User: What surface does my nanobody cover on the hypervirulence associated TUDOR domain-containing protein from Gammaproteobacteria?

Target: MRDRVRLNPGEELKLEGSRTKGPLGETEIDTYSVINKAGEVVGSVVHSDHTAIKGFKRTQTLVQKDAEGSVLVDKRW

Starting nanobody: QVQLVESGGGLVQAGGTLKLSCAASGSTFIFDTVAWYRQAPGKQRELVASIIDFAITAYADSVKGRFTISKDNAENTLYLRMNSLKPEDTAVYYCKATERSDGTDAPYWGQGTQVTVSS

Here is the predicted structure of the unmutated complex.
């Protein structure tokens, strides 16, 4: 998923939380802050990863926002 | 119909503390992005602090360590606690809220509250 995140030089992702949804935990949801090289939060990334129970088809989504909450990246694959 | 109303502004001495409130009325919607902005005379409106995706806080560099954004979801109220105030913090402060995480809805804005910091 990192190849789909828009990071300026020196920016890093910091995992802030992880949770699962569904009775088998088939959807994993990870929330990240985007931290610049000064240690400031400049945005967020929310990544979901769903594995279908039948056939194990994988679907992912990624939404990145800036510090004002505006969407910079909205991908699914 | 959602309305945002700011309160808590006023005149304060440098080094002082203020707590701004922004109450949302006319709706029970939960906002996924809330923020404080400010605008000084002759300057563009600038982001002061935000809560993104319900939990991720961001601060302007000029206020980091002095200001704290928080919210009370049960009361639909956003707060900004401002410590160690400086004359440069003098501005009209506005609250902003967005209902949807996908960013498709237009944001709501308050009418603003004046903060004046005297030297």
């Amino acid at each position: 998923m990192r190849d789909r995140v828009r990071l300026n030089p020196g920016e890093e992702l910091k995992l802030e939380g992880s949770r699962t949804k569904g009775p088998l935990g088939e959807t994993e949801i990870d929330t990240y802050s985007v931290i610049n090289k000064a240690g400031e939060v400049v945005g967020s990334v929310v990544h979901s990863d769903h594995t279908a129970i039948k056939g194990f088809k994988r679907t992912q989504t990624l939404v990145q926002k800036d510090a004002e909450g505006s969407v910079l990246v909205d991908k699914r694959w | 119909q959602v309305q945002l109303v700011e309160s808590g502004g006023g005149l304060v001495q440098a080094g002082g503390t203020l707590k701004l409130s922004c109450a949302a009325s006319g709706s029970t919607f939960i906002f996924d992005t809330v923020a404080w902005y400010r605008q000084a005379p002759g300057k563009q409106r600038e982001l002061v602090a935000s809560i993104i995706d319900f939990a991720i806080t961001a601060y302007a560099d000029s206020v980091k360590g002095r200001f704290t954004i928080s919210k009370d979801n049960a009361e639909n109220t956003l707060y900004l606690r401002m410590n160690s105030l400086k004359p440069e913090d003098t501005a009209v402060y506005y609250c902003k809220a967005t209902e949807r995480s996908d960013g498709t809805d237009a944001p709501y804005w308050g009418q603003g509250t004046q903060v004046t910091v005297s030297s």

Expert: It covers a patch of strands and adjoining loops. All structures and outcomes here are computed, with nothing synthesized or measured. Numbering is sequential along each chain.

In the binder's CDR2, Ile52 lies against target Gly43, Lys65 and Ala67, and Ile56 against Glu16, Thr31, Ser33 and Ser44. Binder Asp32 and Asp53 form salt bridges with target Lys65, while framework Tyr37 and Leu47 meet target Glu68.

User: Would you keep Thr28→Ser + Thr33→Ile or drop it?

Expert: Drop it; predicted binding suffers. In CDR1, Thr28 has no stable contact and Thr33 only grazes target Lys65, Glu68 and Gly69. The mutant has no reliable pose, and these sparse contacts don't explain why.

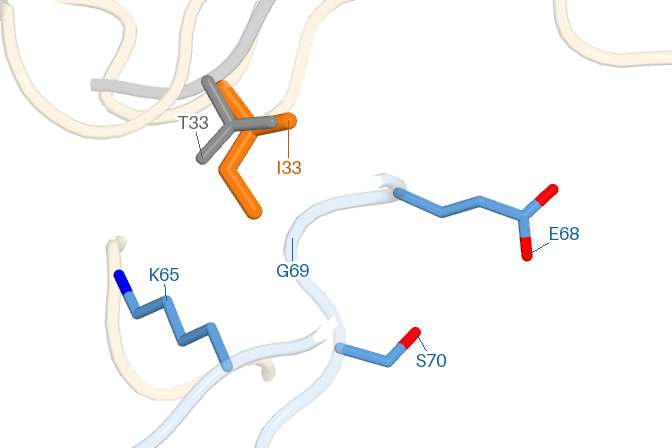
Thr33→Ile near target Lys65, Glu68 and Gly69, with the old side chain gray, the new orange and target residues blue. Dashes in these pictures mark polar contacts in a single prediction; the text counts only contacts that most of the models share.

User: Would ordering Ile52→Leu + Ile56→Leu give me a better binder?

Expert: No, a worse one is predicted. Both isoleucines rest on the target's strands. Leucine keeps their hydrophobicity but branches differently, which may spoil the fit in this sequence; the mutant's placement is uncertain.

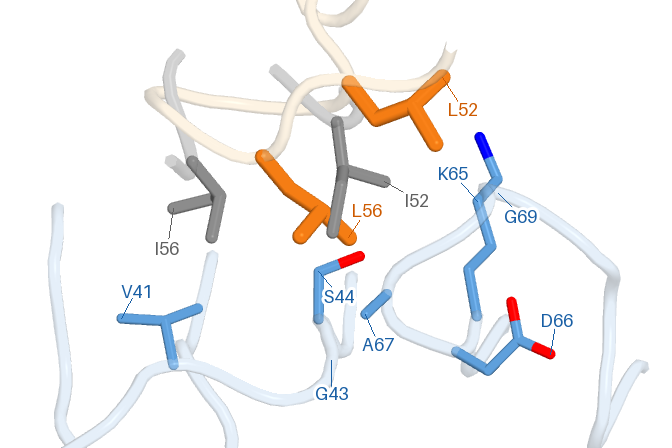
Ile52→Leu + Ile56→Leu near target Val41, Gly43, Ser44 and Ala67.

User: Rate Phe54→Trp + Ala58→Pro + Thr104→Ile as a modification.

Expert: Most likely harmful, by prediction. Of these binder positions, only Ala58 has a steady partner, target Val41. No convincing pose emerges, so the cause is unclear.

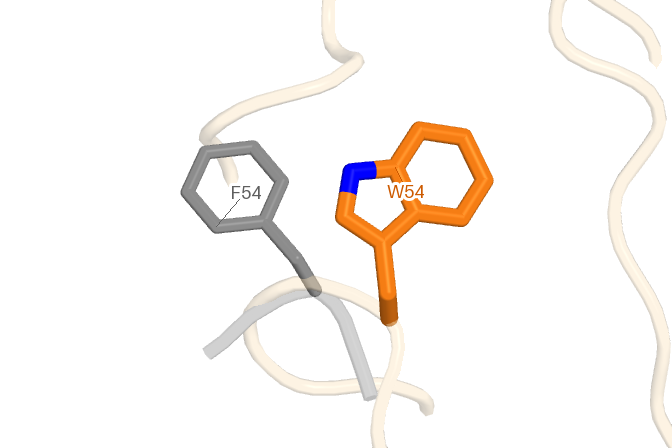
Phe54→Trp, with no target residue close enough to draw.

User: Keep or drop Phe54→Trp + Ala55→Asp + Ala58→Pro?

Expert: Keep it; predicted binding improves, making this the best design so far. The larger ring of Trp54 reaches target Gly17, Arg19 and Thr31, Pro58 touches Ala67 as well as Val41, and position 55 still lacks a partner. Binder Ile52 trades Lys65 and Ala67 for Ser44, and Ile56 loses Thr31.

The added packing may help, but the previous mutant also has Trp54 and Pro58. Gaining Asp55 or retaining Thr104 therefore seems to matter, for reasons the contacts don't show.

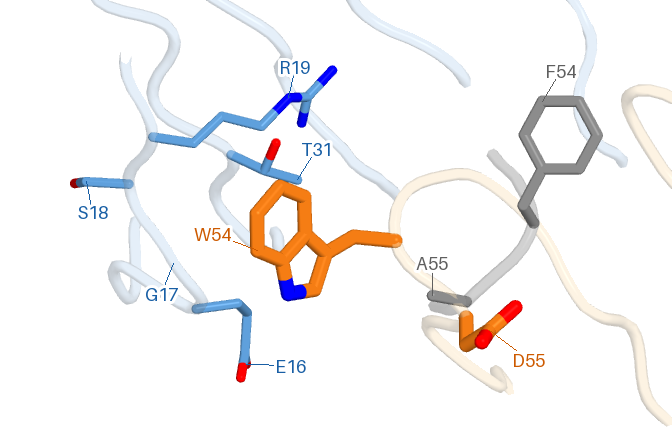
Phe54→Trp + Ala55→Asp with target Gly17, Arg19 and Thr31.

User: Would Ser50→Tyr + Asp53→Tyr improve on that?

Expert: No, expect a far worse binder. Ser50 hydrogen-bonds to the backbone of target Ala67, while Asp53 hydrogen-bonds to Ser44 and pairs with Lys65. The tyrosines remove a charge and probably crowd both sites, and no dependable pose remains.

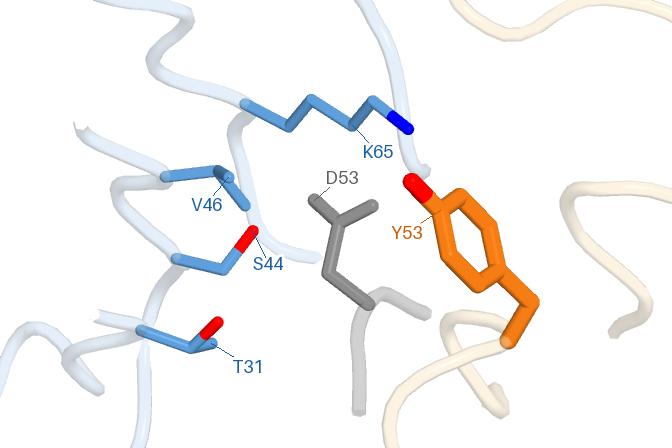
Asp53→Tyr near target Ser44, Val46 and Lys65.

User: How do you rate Ser50→Ala + Ile52→Leu + Asp53→Ser?

Expert: Very harmful in the prediction, with no settled pose. Ala50 lacks the hydroxyl that bonds to target Ala67, and Ser53 lacks the charge that suits Lys65. Those losses are plausible causes, though the three substitutions aren't separated here.

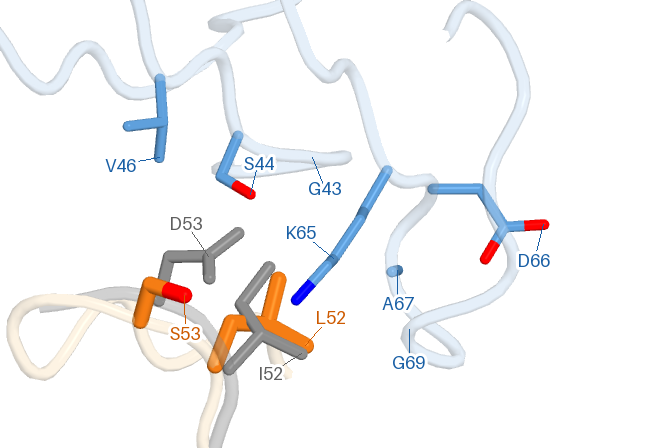
Ile52→Leu + Asp53→Ser near target Gly43, Ser44 and Lys65.

User: Would you keep Ile56→Leu alone?

Expert: Drop it; modelled binding suffers badly. Binder Ile56 sits against target Glu16, Ser33 and Ser44, and the mutant cannot be placed reliably. Size is unchanged, so shape seems to matter with these neighbours.

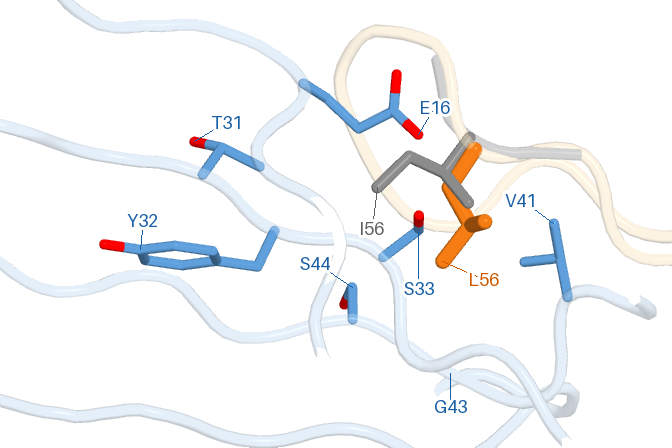
Ile56→Leu near target Glu16, Ser33 and Ser44.

User: Would ordering Asp53→Asn + Ile56→Phe get me a better binder?

Expert: No, a much worse one is predicted, with its position unresolved. Asparagine cannot form the salt bridge to target Lys65, and phenylalanine may be too bulky beside Ser33 and Ser44. Either could be responsible.

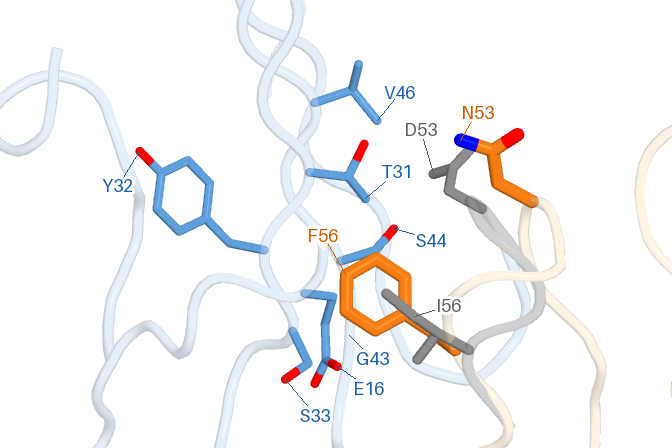
Asp53→Asn + Ile56→Phe near target Ser33, Ser44 and Val46.

User: Rate Ile52→Arg + Asp53→Glu.

Expert: Strongly harmful, as computed, and no trustworthy pose appears. Arginine brings a long, charged chain where isoleucine lies close against target Gly43 and Ser44. Glutamate stays acidic, but its extra carbon may misalign the bonds to Ser44 and Lys65.

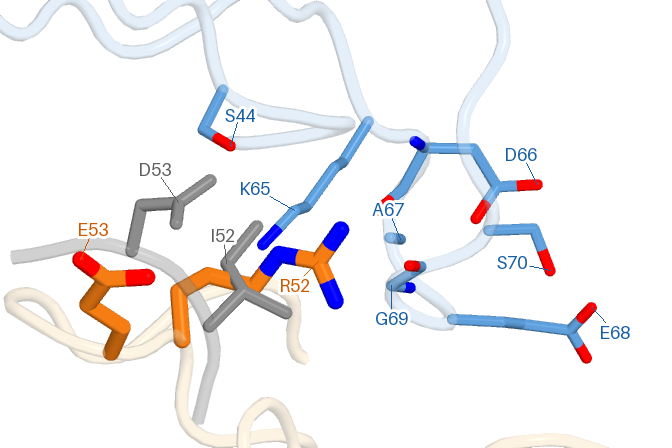
Ile52→Arg + Asp53→Glu near target Ser44, Lys65 and Asp66.

User: Keep or drop Trp54→Gly + Pro58→Ala + Thr98→Asp?

Expert: Drop it; predicted binding falls steeply. Glycine removes the ring covering target Gly17, Arg19 and Thr31, and alanine offers less surface to Val41 and Ala67. Lost packing may explain the uncertain pose, although the substitution at binder Thr98, which lacks steady contacts, could contribute.

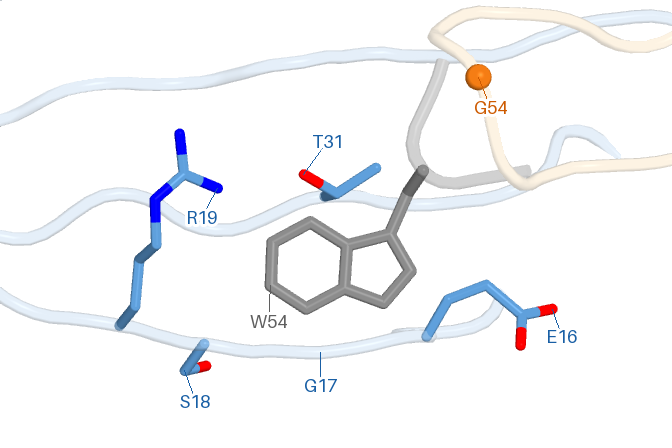
Trp54→Gly near target Gly17, Arg19 and Thr31.

User: Would Asp53→Asn + Ile56→Thr bind better than what I have?

Expert: No, far worse by prediction, with no clear placement. The charge facing target Lys65 disappears again. Threonine branches like isoleucine but is smaller and more polar, so it may fill the space by Glu16 and Ser33 poorly.

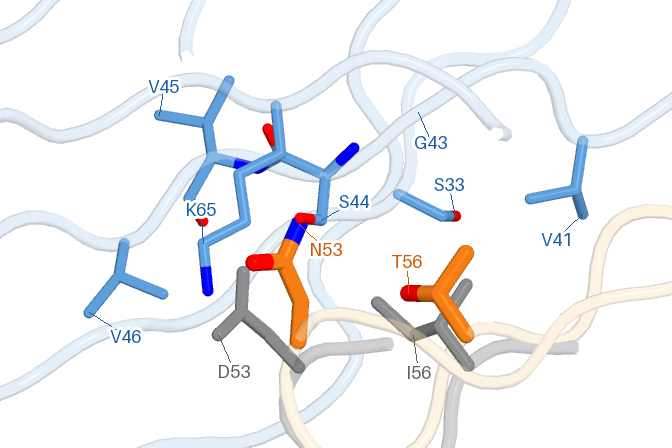
Asp53→Asn + Ile56→Thr near target Ser33, Ser44 and Lys65.

User: What's your rating of Trp54→Asn + Ile56→Lys?

Expert: Expect it to be very harmful. Two nonpolar side chains resting on the target become polar. Lysine could in principle pair with target Glu16, but no credible pose supports that, and packing probably suffers.

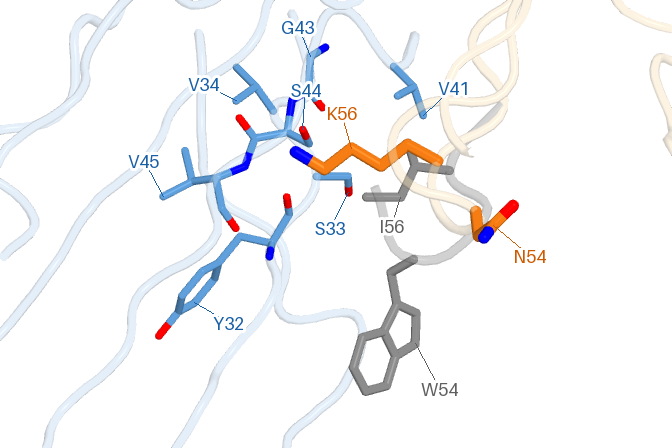
Trp54→Asn + Ile56→Lys near target Ser33, Val41 and Ser44.

User: Is Ile52→Ala one to keep or drop?

Expert: Drop it; computed binding weakens greatly and the pose becomes uncertain. A lone methyl probably cannot fill the space over target Gly43 and Ser44, where glycine supplies no side chain of its own.

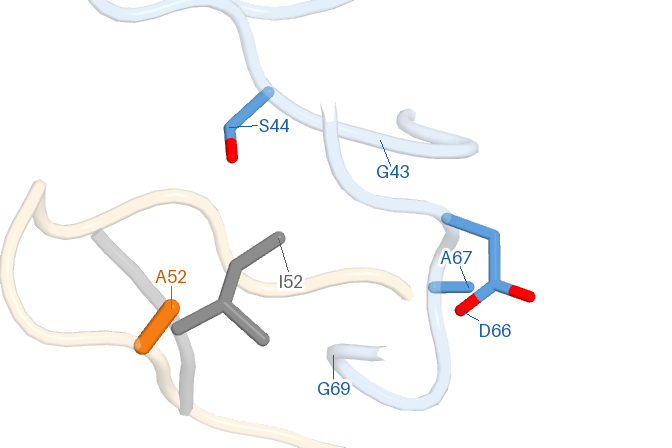
Ile52→Ala near target Gly43, Ser44 and Ala67.

User: Would ordering Ile52→Leu alone give me a better binder?

Expert: Yes, a far better one is predicted, and it becomes the best design so far. Leucine touches the same target Gly43 and Ser44. Elsewhere, binder Thr33 gains contact with Lys65 and Trp54 hydrogen-bonds to the Glu16 backbone, while Asp53 loses its packing against Ser44.

Leucine's shape may let the loop seat better. Both earlier mutants containing it carry other substitutions, which may mask the benefit.

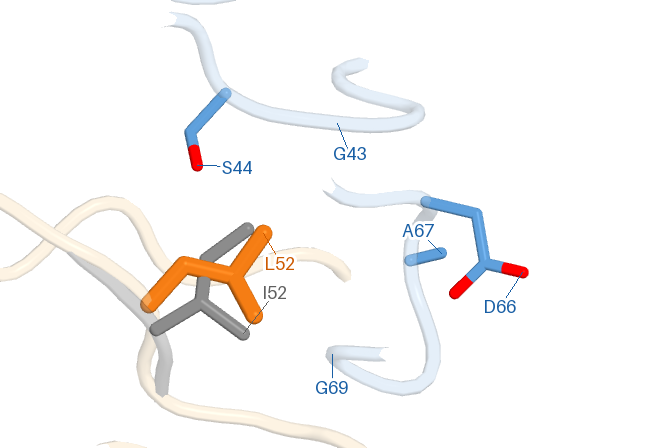
Ile52→Leu near target Gly43, Ser44 and Ala67.

User: Rate Ile56→Leu + Pro58→Leu.

Expert: Severely harmful to predicted binding, leaving no reliable pose. Binder Ile56 meets target Glu16 and Ser33, and Pro58 meets Val41 and Ala67. Replacing the compact, rigid proline may disturb that fit, but its effect isn't isolated.

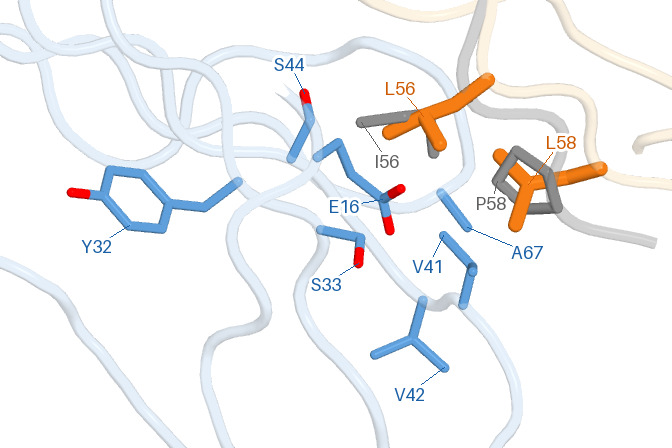
Ile56→Leu + Pro58→Leu near target Glu16, Ser33, Val41 and Ala67.

User: Would you keep Ile56→Leu + Pro107→Ser or drop it?

Expert: Keep it; predicted binding improves, and it is now the best design so far. Leu56 retains target Glu16 and Ser33 and adds Val41. Binder position 107, in CDR3, has no stable contact before or after, yet Arg100 in that loop gains a salt bridge to target Asp74. Leu52 also reaches Ala67, and Asp53 rests against Ser44 again.

Serine may free CDR3 to move, or Leu56 may suit its present neighbours; neither earns the credit alone.

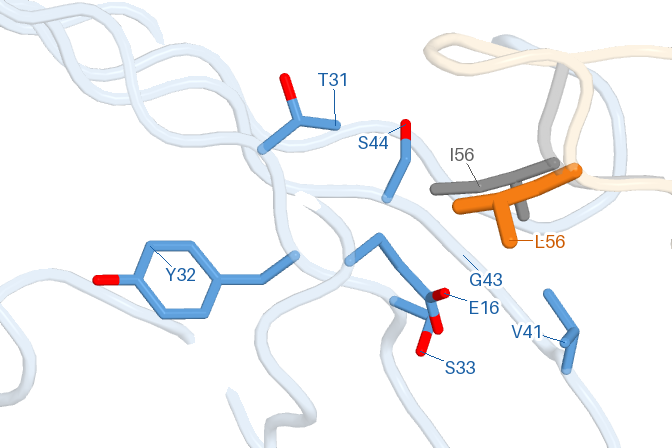
Ile56→Leu near target Glu16, Ser33 and Val41.

User: Which design is best overall?

Expert: That one, predicted to bind far better than the start, with a confident interface. It carries Ile52→Leu + Phe54→Trp + Ala55→Asp + Ile56→Leu + Ala58→Pro + Pro107→Ser.

Final nanobody: QVQLVESGGGLVQAGGTLKLSCAASGSTFIFDTVAWYRQAPGKQRELVASILDWDLTPYADSVKGRFTISKDNAENTLYLRMNSLKPEDTAVYYCKATERSDGTDASYWGQGTQVTVSS

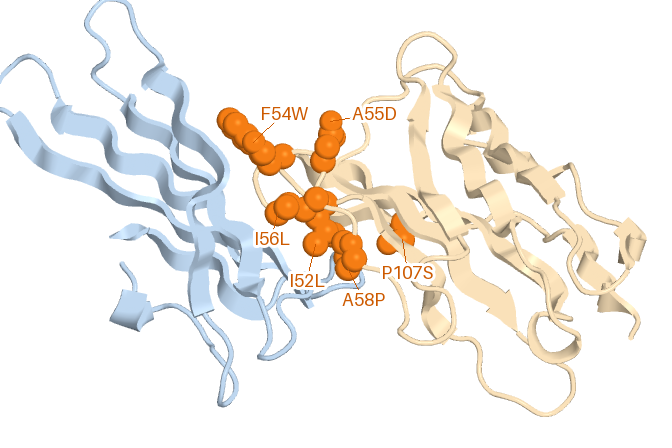
The whole final complex, target pale blue and binder pale orange, with side chains that differ from the start as orange spheres.

User: What does this target want from a binder?

Expert: The predictions favor a closely fitted, largely nonpolar CDR2. Leu52 over target Gly43, Ser44 and Ala67 has the clearest support. Trp54 against Glu16, Gly17 and Thr31, and Pro58 against Val41 and Ala67, are favored only as part of a combination. Position 56 suits a branched aliphatic side chain, with leucine succeeding only alongside the other final substitutions.

Around that packing, the favored design keeps polar partners: binder Asp32 and Asp53 for target Lys65, Ser50 for the Ala67 backbone, Tyr37 for Glu68, Lys64 for Glu40 and Arg100 for Asp74. None is probed individually, though every mutant replacing Asp53 fares far worse.

The predictions argue against shrinking binder position 52 and, from combined substitutions, against removing Trp54 or Pro58, replacing Ser50 or Asp53, or putting aromatic, polar or charged side chains at 56.